# Side-chain changes at the interface of a minibinder and an anti-sigma factor antagonist

## The helical site

The most distinctive residue of the site was a target arginine that reached from a helix to hydrogen-bond with the binder's backbone. The target was an anti-sigma factor antagonist from Lachnospiraceae, and the starting design was an 88-residue minibinder.

Target sequence: MEYQIQENCLTVFMPKEVDHYSSEKIKQDADKLIQKKHIKHMIFDFKNTDFMDSSGIGVIMGRYRLLSIIGGEIWAVHVSERLKKTLLMSGVGKYIHVCEEEEVR

Starting binder sequence: PPFTLEELQEEAEKSIVKMFRDQIDPNPGKIDIELLSVNASNPNKPSFIFKVYAPKVKNLRPTIEATAYIEDGEAEILLDFLEVEFEQ

The two are predicted to dock like this:
């Protein structure tokens, strides 16, 4: 898994397939970085992601629940139209900022 | 195994208190922690689900999963928020 940190923002470059196995690894790695580097904001970058199941939604929501307590925000960027539908159907769009490809903040 | 489940539960509870002080509120007051369940099917990765209540931190009531990753005789506790409720 690939990660980038700038100030208090952690960017997670999501894998091609976000399933139960990769989601566990992402949670483990991200949570260590959040604690160690005092992360307040997160970006989940889906540029290379073809598929995501409910375990991937869990990764996002678990990090939202923690960071929202301290006023942090979460973005999902480079989201394909298919993944946007998945994110919105899951209800996470109420809690995070969803940006389609070519829209980066 | 290098740790009993009781020892890991104690470490997980200490980790919850430390996480509150380090990341949420440096003066959290009393934090009530109740064990809801234990999953020890993988002896190298036991997990605990706690119900936590922090009345002086906006009545925060998270449900937290603590997973112990055991390697080389050491345990690392990682916390995951499953649910969060607070003052309405």
């Amino acid at each position: 898994m690939e990660y980038q940190i700038q100030e208090n923002c952690l960017t997670v470059f999501m894998p091609k397939e976000v399933d139960h196995y990769s989601s566990e690894k992402i949670k483990q790695d991200a949570d260590k970085l959040i604690q160690k580097k005092h992360i307040k904001h997160m970006i989940f970058d889906f540029k290379n992601t073809d598929f995501m199941d409910s375990s991937g939604i869990g990764v996002i929501m678990g990090r939202y629940r923690l960071l929202s307590i301290i006023g942090g925000e979460i973005w999902a960027v480079h989201v394909s139209e298919r993944l946007k539908k998945t994110l919105l159907m899951s209800g996470v769009g109420k809690y995070i900022h969803v940006c389609e490809e070519e829209e980066v903040r | 195994p290098p740790f009993t489940l009781e020892e890991l539960q104690e470490e997980a509870e200490k980790s919850i208190v430390k996480m509150f002080r380090d990341q949420i509120d440096p003066n959290p007051g009393k934090i009530d922690i109740e064990l809801l369940s234990v999953n020890a099917s993988n002896p190298n990765k036991p997990s605990f689900i706690f119900k936590v209540y922090a009345p002086k931190v906006k009545n925060l009531r998270p449900t937290i999963e603590a997973t112990a990753y055991i390697e080389d005789g050491e345990a690392e506790i990682l916390l995951d928020f499953l649910e969060v409720e607070f003052e309405q």

All structures and shifts in binding were predicted computationally, and none was measured at the bench.

The arginine, R65, lay beside the target's hydrophobic L66 and I69, while a neighbouring helix presented the polar E24, K27, Q28, D31, K32 and Q35. The binder met this surface mainly with its fourth strand, helped by its third strand and first helix. Each trial altered the best design so far, the incumbent, and was judged against it.

## The first helix and the fourth strand

Trial 1 made the binder changes Q23→R/F86→R. Q23, in the first helix, had rested against target Q35, while F86, in the loop after the fourth strand, had no stable partner. Predicted affinity increased, and the variant became the incumbent. R23 hydrogen-bonded to the target backbone at I34 and I39 and lay against H38, and R86 hydrogen-bonded to target S68. Long hydrogen-bond donors plausibly suited these edges of the site, although their contributions could not be separated.

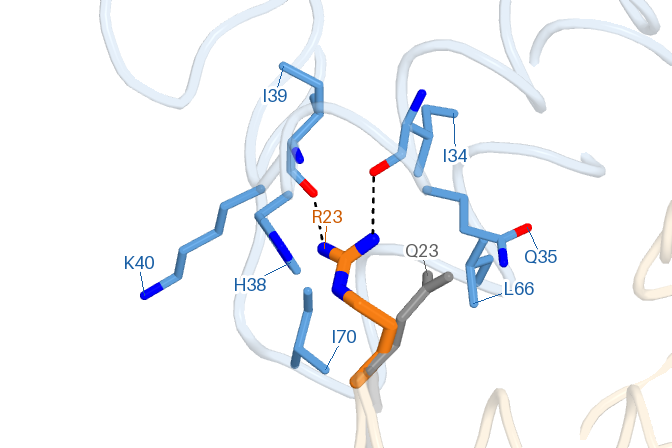
Binder Q23→R near target I34, Q35, H38 and I39, with the old side chain gray, the new one orange and target residues blue. Each close-up shows one of several predicted models, with close polar atoms joined by dashes; the description keeps to bonds found in a majority of the models.

Trial 2 introduced L78→W in the fourth strand, where leucine had sat against target Q28 and K32. The modelled interaction became much weaker, and leucine was kept. The variant could not be placed reliably on the target. The indole ring was probably too bulky for the space between strand and helix.

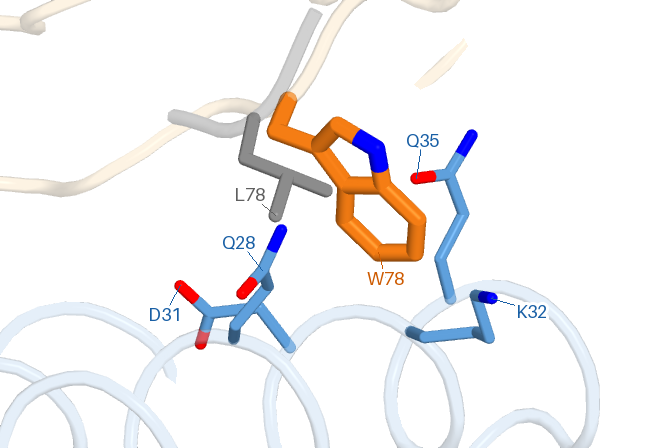
Binder L78→W beside target Q28, D31, K32 and Q35.

In trial 3, D80→Q replaced a fourth-strand aspartate that formed salt bridges with target K27 and R63. Predicted affinity was lower, so the incumbent stood. Glutamine hydrogen-bonded to R63 but could not form the salt bridges, suggesting that a neutral amide was an incomplete substitute for a negative charge between these basic residues.

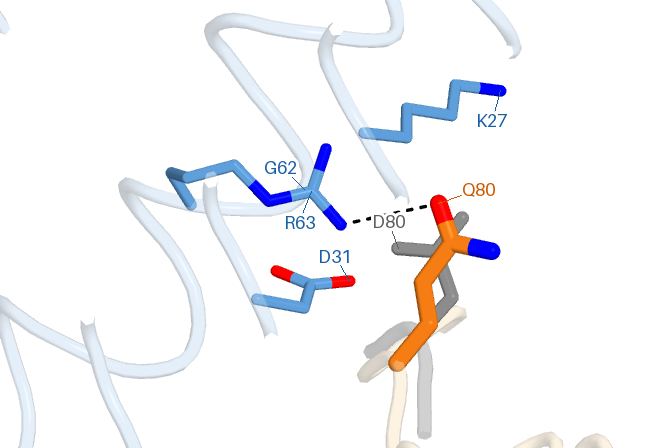
Binder D80→Q with target K27, D31 and R63.

Trial 4 combined E83→G/R86→A. Binder E83, in the fourth strand, had only grazed target R65, and R86 had hydrogen-bonded to S68. The variant was expected to be a weaker binder and was set aside. G83 still grazed R65, but A86 had no lasting contact, and binder L60 came away from target I69. Either the lost hydrogen bond or a strand loosened by glycine could have been responsible.

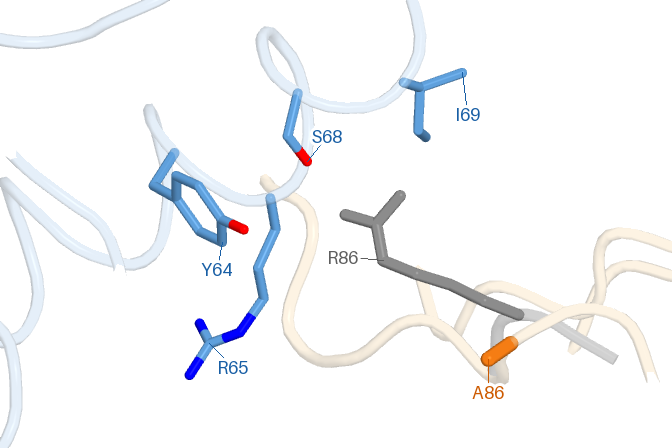
Binder R86→A near target Y64, R65, S68 and I69.

Trial 5, I24→S/Y69→N/D80→T, spanned the interface. In the incumbent, I24 of the first helix touched target I69, Y69 of the third strand lay against and hydrogen-bonded to target Q28, and D80 paired with K27 and R63. Predicted affinity decreased sharply, and none of the changes was retained. No dependable bound structure emerged. Removing hydrophobic surface, an aromatic ring and a charge together presumably left too little to hold the binder in place.

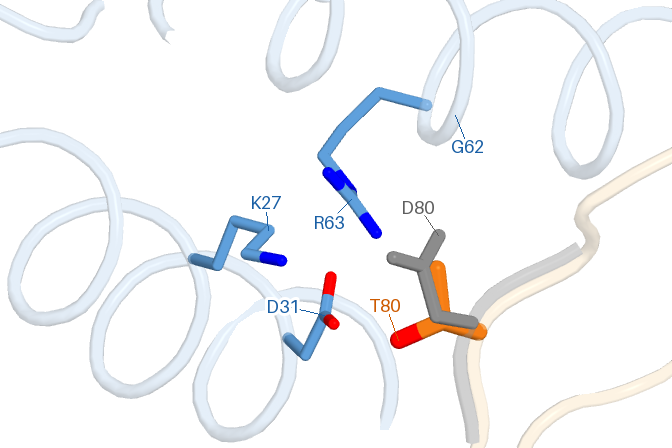
Binder D80→T, laid onto the earlier design's pose, with target K27, D31 and R63.

Trial 6 tested R23→D/R86→N. Binder R23 had engaged target H38 and the backbone of I34 and I39, while R86 reached S68. The modelled interaction was far weaker, and both arginines stayed. The binding geometry became uncertain. Aspartate cannot donate hydrogen bonds to backbone carbonyls, and asparagine has much less reach than arginine, so either change may have loosened an edge of the interface.

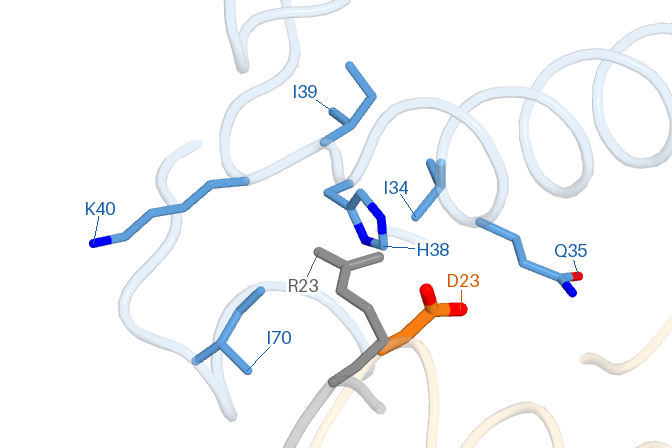
Binder R23→D beside target I34, H38, I39 and K40.

Trial 7 made R23→I/I24→Q/L82→F. R23 had bonded to the target backbone at I34 and I39, I24 had touched I69, and the backbone of fourth-strand L82 had bonded to R65. Predicted affinity was much lower, and the incumbent was unchanged. With no trustworthy placement, the effects of losing arginine's hydrogen bonds, making position 24 polar and enlarging position 82 could not be told apart.

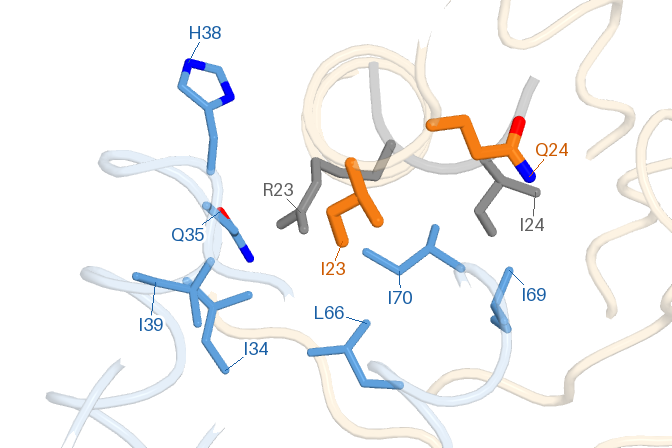
Binder R23→I/I24→Q with target I34, I39, L66, I69 and I70.

## The periphery and the approach to target L66

In trial 8, P28→A altered a binder loop residue with no persistent target contact. The variant was expected to be a stronger binder and became the incumbent. A28 also stayed clear of the target, but M19 in the binder's first helix now met target L66. Releasing proline's backbone constraint may have let the helix settle differently, which would make the benefit indirect.

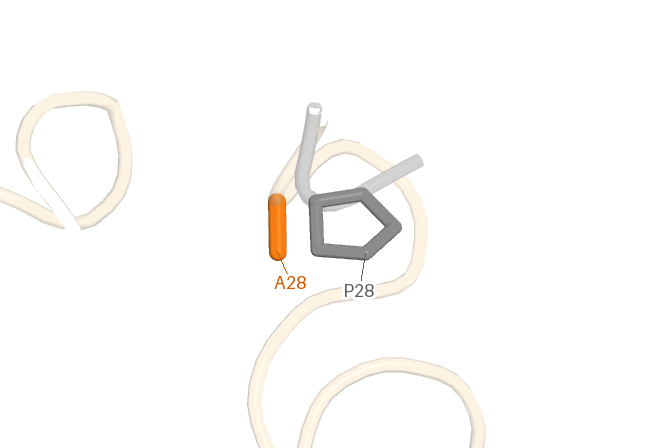
Binder P28→A, with no target residue close enough to be drawn.

Trial 9 paired F3→Y/M19→L. F3, near the binder's amino terminus, had no regular partner on the target, whereas M19 touched L66. Predicted affinity was essentially unchanged, and the pair was not adopted. Y3 remained unengaged and L19 kept the contact with L66, consistent with one medium-sized hydrophobic side chain standing in for another.

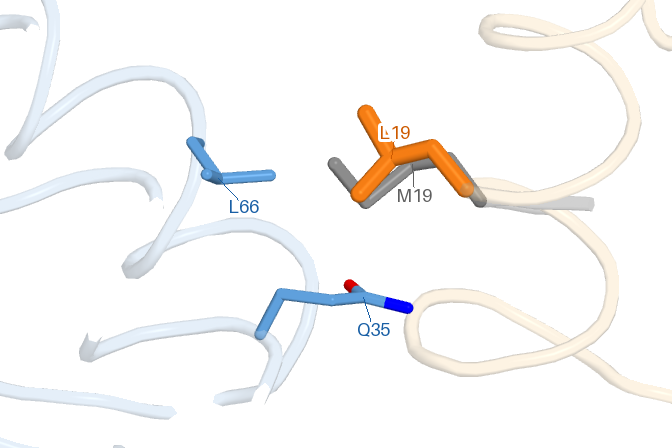
Binder M19→L near target Q35 and L66.

Trial 10 made M19→L/A54→I, again replacing the methionine against target L66, along with a second-strand alanine that had no stable target contact. The modelled interaction got much weaker, and the variant was discarded. Its position on the target was poorly defined. Because leucine had just been tolerated, suspicion fell on the larger, branched I54 disturbing the binder's own packing, although that change was not tested alone.

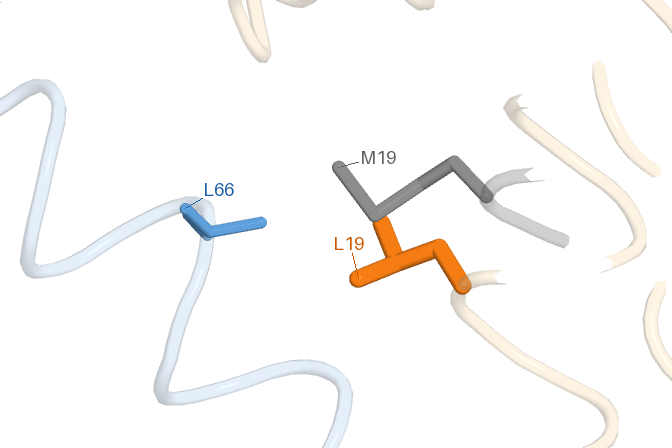
Binder M19→L beside target L66.

## The strands and the adjoining helix

Trial 11 moved a negative charge along the fourth strand through D80→N/L82→D. D80 had formed salt bridges with target K27 and R63, and the L82 backbone had bonded to R65. Predicted affinity decreased greatly, leaving the incumbent in place. No reliable complex was obtained. An aspartate near R65 apparently could not replace the one between K27 and R63, and it may also have destabilized the strand.

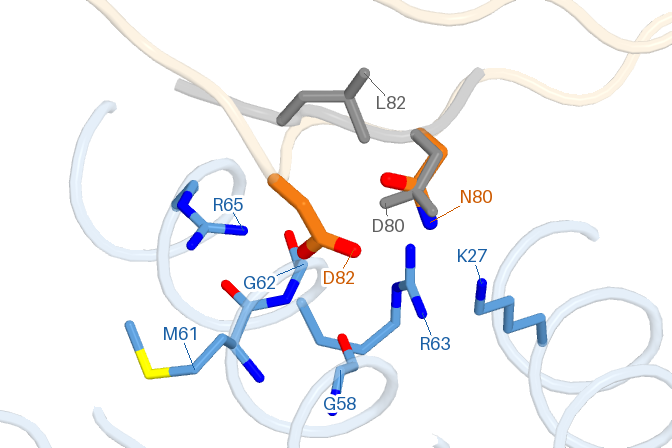
Binder D80→N/L82→D, laid onto the earlier design's pose, with target K27, R63 and R65.

Trial 12 introduced M19→L/F20→I/A75→V. M19 had touched target L66, while neither its helical neighbour F20 nor fourth-strand A75 consistently met the target. Predicted affinity was higher, and all three changes were carried forward. L19 only brushed target Q35 and L66, and I20 and V75 remained outside the interface, but binder Y69 gained contact with target E24. These contacts explained little. Repacking within the binder, perhaps helped by valine's preference for strands, was one possible cause.

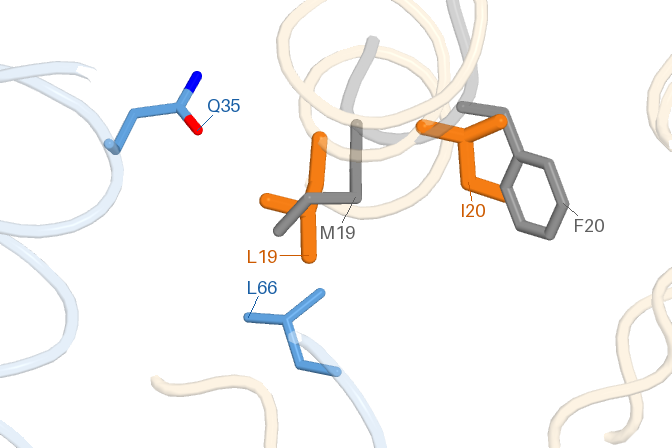
Binder M19→L/F20→I with target Q35 and L66.

Trial 13 tested K18→N/L60→F. K18, in the first helix, had no lasting target contact, and L60, in the third strand, leaned on target I69. The variant was expected to be a much weaker binder and was dropped. F60 still met I69 and N18 stayed unengaged, but binder L78 lost contact with target K27. The larger ring may have shifted the sheet, or asparagine may have destabilized the helix.

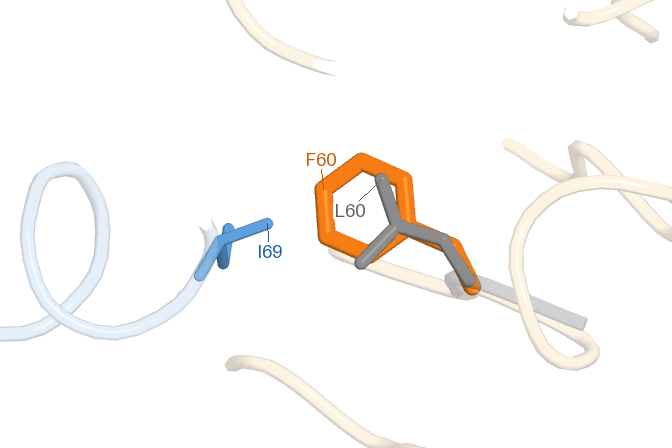
Binder L60→F beside target I69.

In trial 14, L82→F was made alone, at a residue whose backbone hydrogen-bonded to target R65. Predicted affinity was far lower, so leucine remained. The backbone bond survived, yet binder Y69 parted from target E24, and binder L78 from target K27 and D31. The aromatic side chain seemed to alter how the whole sheet sat on the target. This change could therefore also have contributed to the result of trial 7.

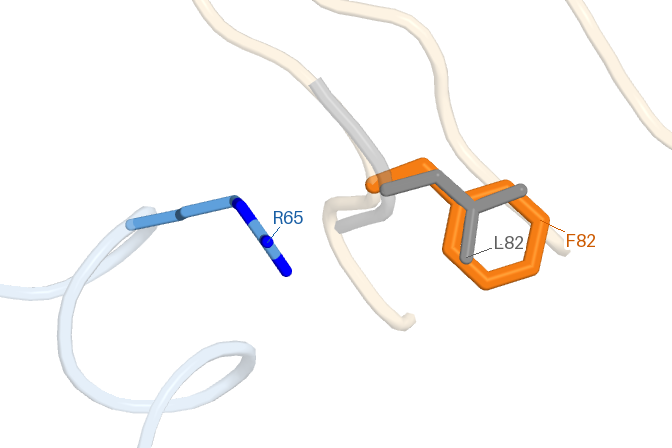
Binder L82→F beside target R65.

Trial 15 combined E76→D/L79→F in the fourth strand. E76 had lain along target K32 and formed a salt bridge with it, while L79 only skimmed D31 and R63. The modelled interaction became far weaker, and neither change was kept. The bound arrangement could not be established. Aspartate may have been too short to pair well with K32, or phenylalanine too large for its surroundings.

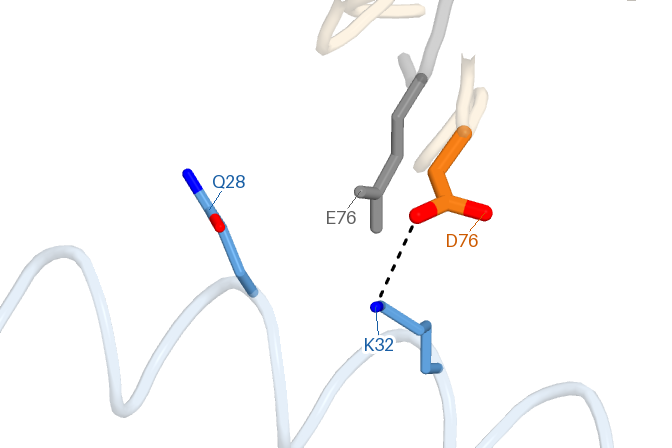
Binder E76→D with target Q28 and K32.

## The hydrophobic patch around target L66 and I69

Trial 16 made the single change R23→M, replacing the arginine that touched target H38 and bonded to the backbone of I34 and I39. Predicted affinity increased, and methionine entered the incumbent. M23 nestled against target I34, Q35 and L66, although binder F81 lost its packing against R65. Covering this largely nonpolar surface with a flexible, unbranched side chain was probably worth more than arginine's hydrogen bonds, which had to compete with water.

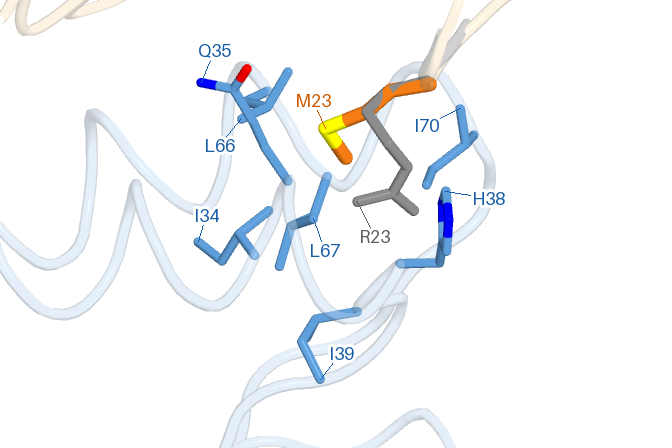
Binder R23→M among target I34, Q35, H38, I39 and L66.

In trial 17, V84→D replaced a fourth-strand valine seated against target R65 and I69. Predicted affinity decreased steeply, and valine was retained. The variant found no convincing position on the target. Although aspartate could in principle pair with R65, the cost of placing a charge against I69 and losing a good strand-forming residue likely outweighed that attraction.

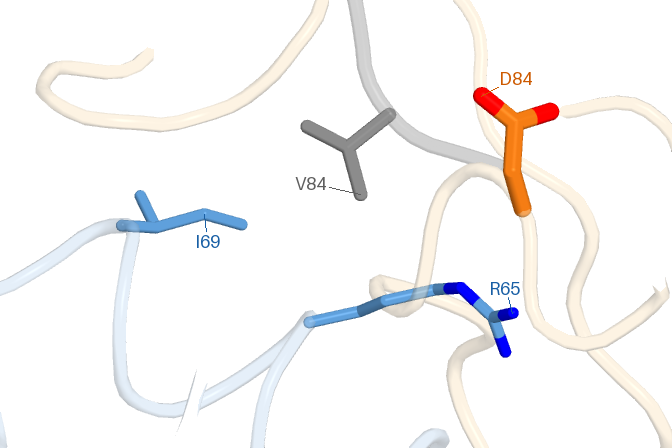
Binder V84→D, laid onto the earlier design's pose, with target R65 and I69.

Trial 18 introduced D22→H/L60→V. D22, in the first helix, had no stable partner on the target, whereas L60 touched I69. This design was expected to be a far weaker binder, and the incumbent stood. Its contacts could not be assigned with confidence. Valine may have fallen short of I69, although an effect of histidine on the helix could not be excluded.

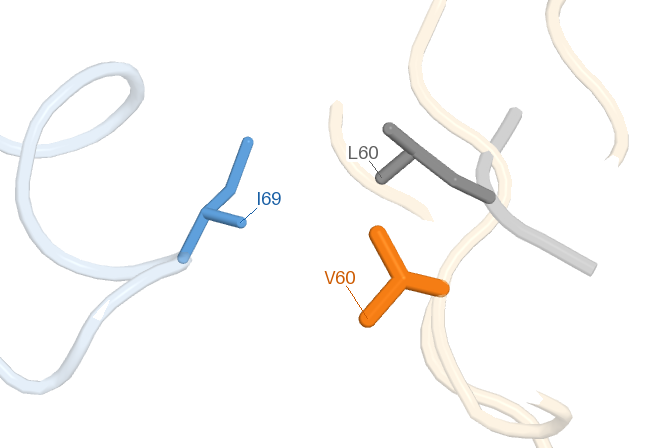
Binder L60→V near target I69.

Trial 19 made L19→F/M23→R/E85→K. L19 had rested on target Q35 and M23 on I34, Q35 and L66, while fourth-strand E85 had no regular contact. The modelled interaction got much weaker, and the changes were rejected. F19 met target L66, and R23 regained its bonds to the I34 and I39 backbone while touching H38 and I70.

Elsewhere, binder Y69 shifted its hydrogen bond from target E24 to Q28, E76 gained a salt bridge with target K36, and L78 met K32. Binder I24 and L60, however, separated from target I70 and I69, respectively. The new contacts apparently did not compensate for poorer packing on the hydrophobic patch. Trial 16 suggested that losing methionine contributed, but the shares of the other changes were unknown.

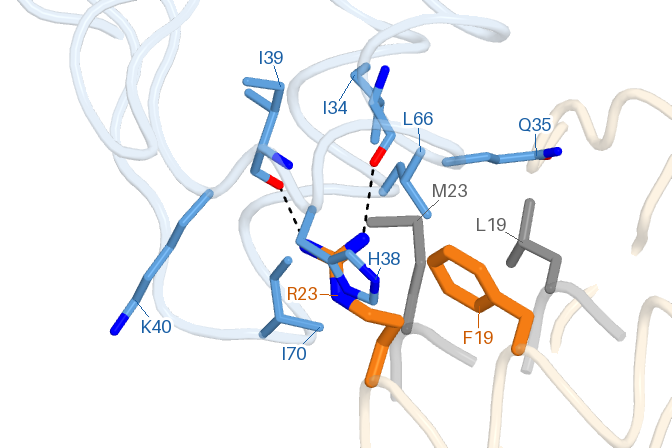
Binder L19→F/M23→R with target I34, Q35, H38, I39, L66 and I70.

## The interface as a whole

The best design came from trial 16. It differed from the start by M19→L/F20→I/Q23→M/P28→A/A75→V/F86→R, had a confidently modelled interface, and was expected to be a much stronger binder.

Final binder sequence: PPFTLEELQEEAEKSIVKLIRDMIDPNAGKIDIELLSVNASNPNKPSFIFKVYAPKVKNLRPTIEATAYIEDGEVEILLDFLEVEREQ

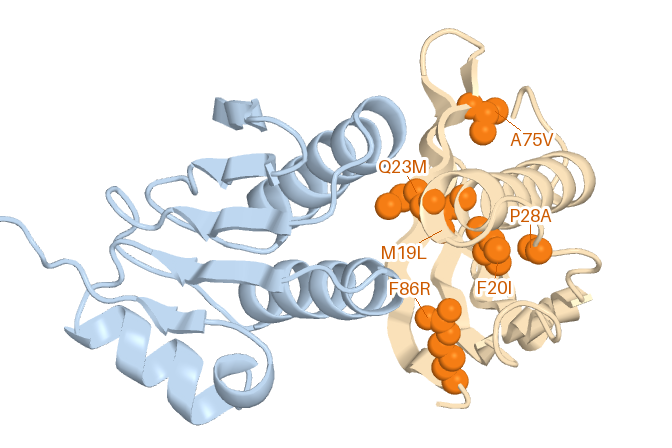
The whole final complex, with the target pale blue, the binder pale orange and side chains that differ from the start shown as orange spheres.

The predictions favored a binder that covered the target's hydrophobic patch with fitted nonpolar side chains. Flexible M23 lay against target I34 and L66, while I24, L60, F81 and V84 surrounded target I69. The backbone of binder F81 and L82 hydrogen-bonded to target R65. At the edges, L19 rested on target Q35, and R86 now bonded to the backbone of target I69.

On the polar side, the favored design matched charges: binder D80 with target K27 and R63, E76 with K32, and K45 with E24. Leucine at 78 and tyrosine at 69 lay along the target helix bearing Q28. Away from the interface, alanine was preferred to proline at 28.

The clearest changes to avoid, each isolated in a trial, were tryptophan at 78, neutral glutamine at 80, phenylalanine at 82 and aspartate at 84. Combined changes argued more tentatively against polar residues at 24, resizing L60, enlarging A54 or L79, and shortening E76 or R86.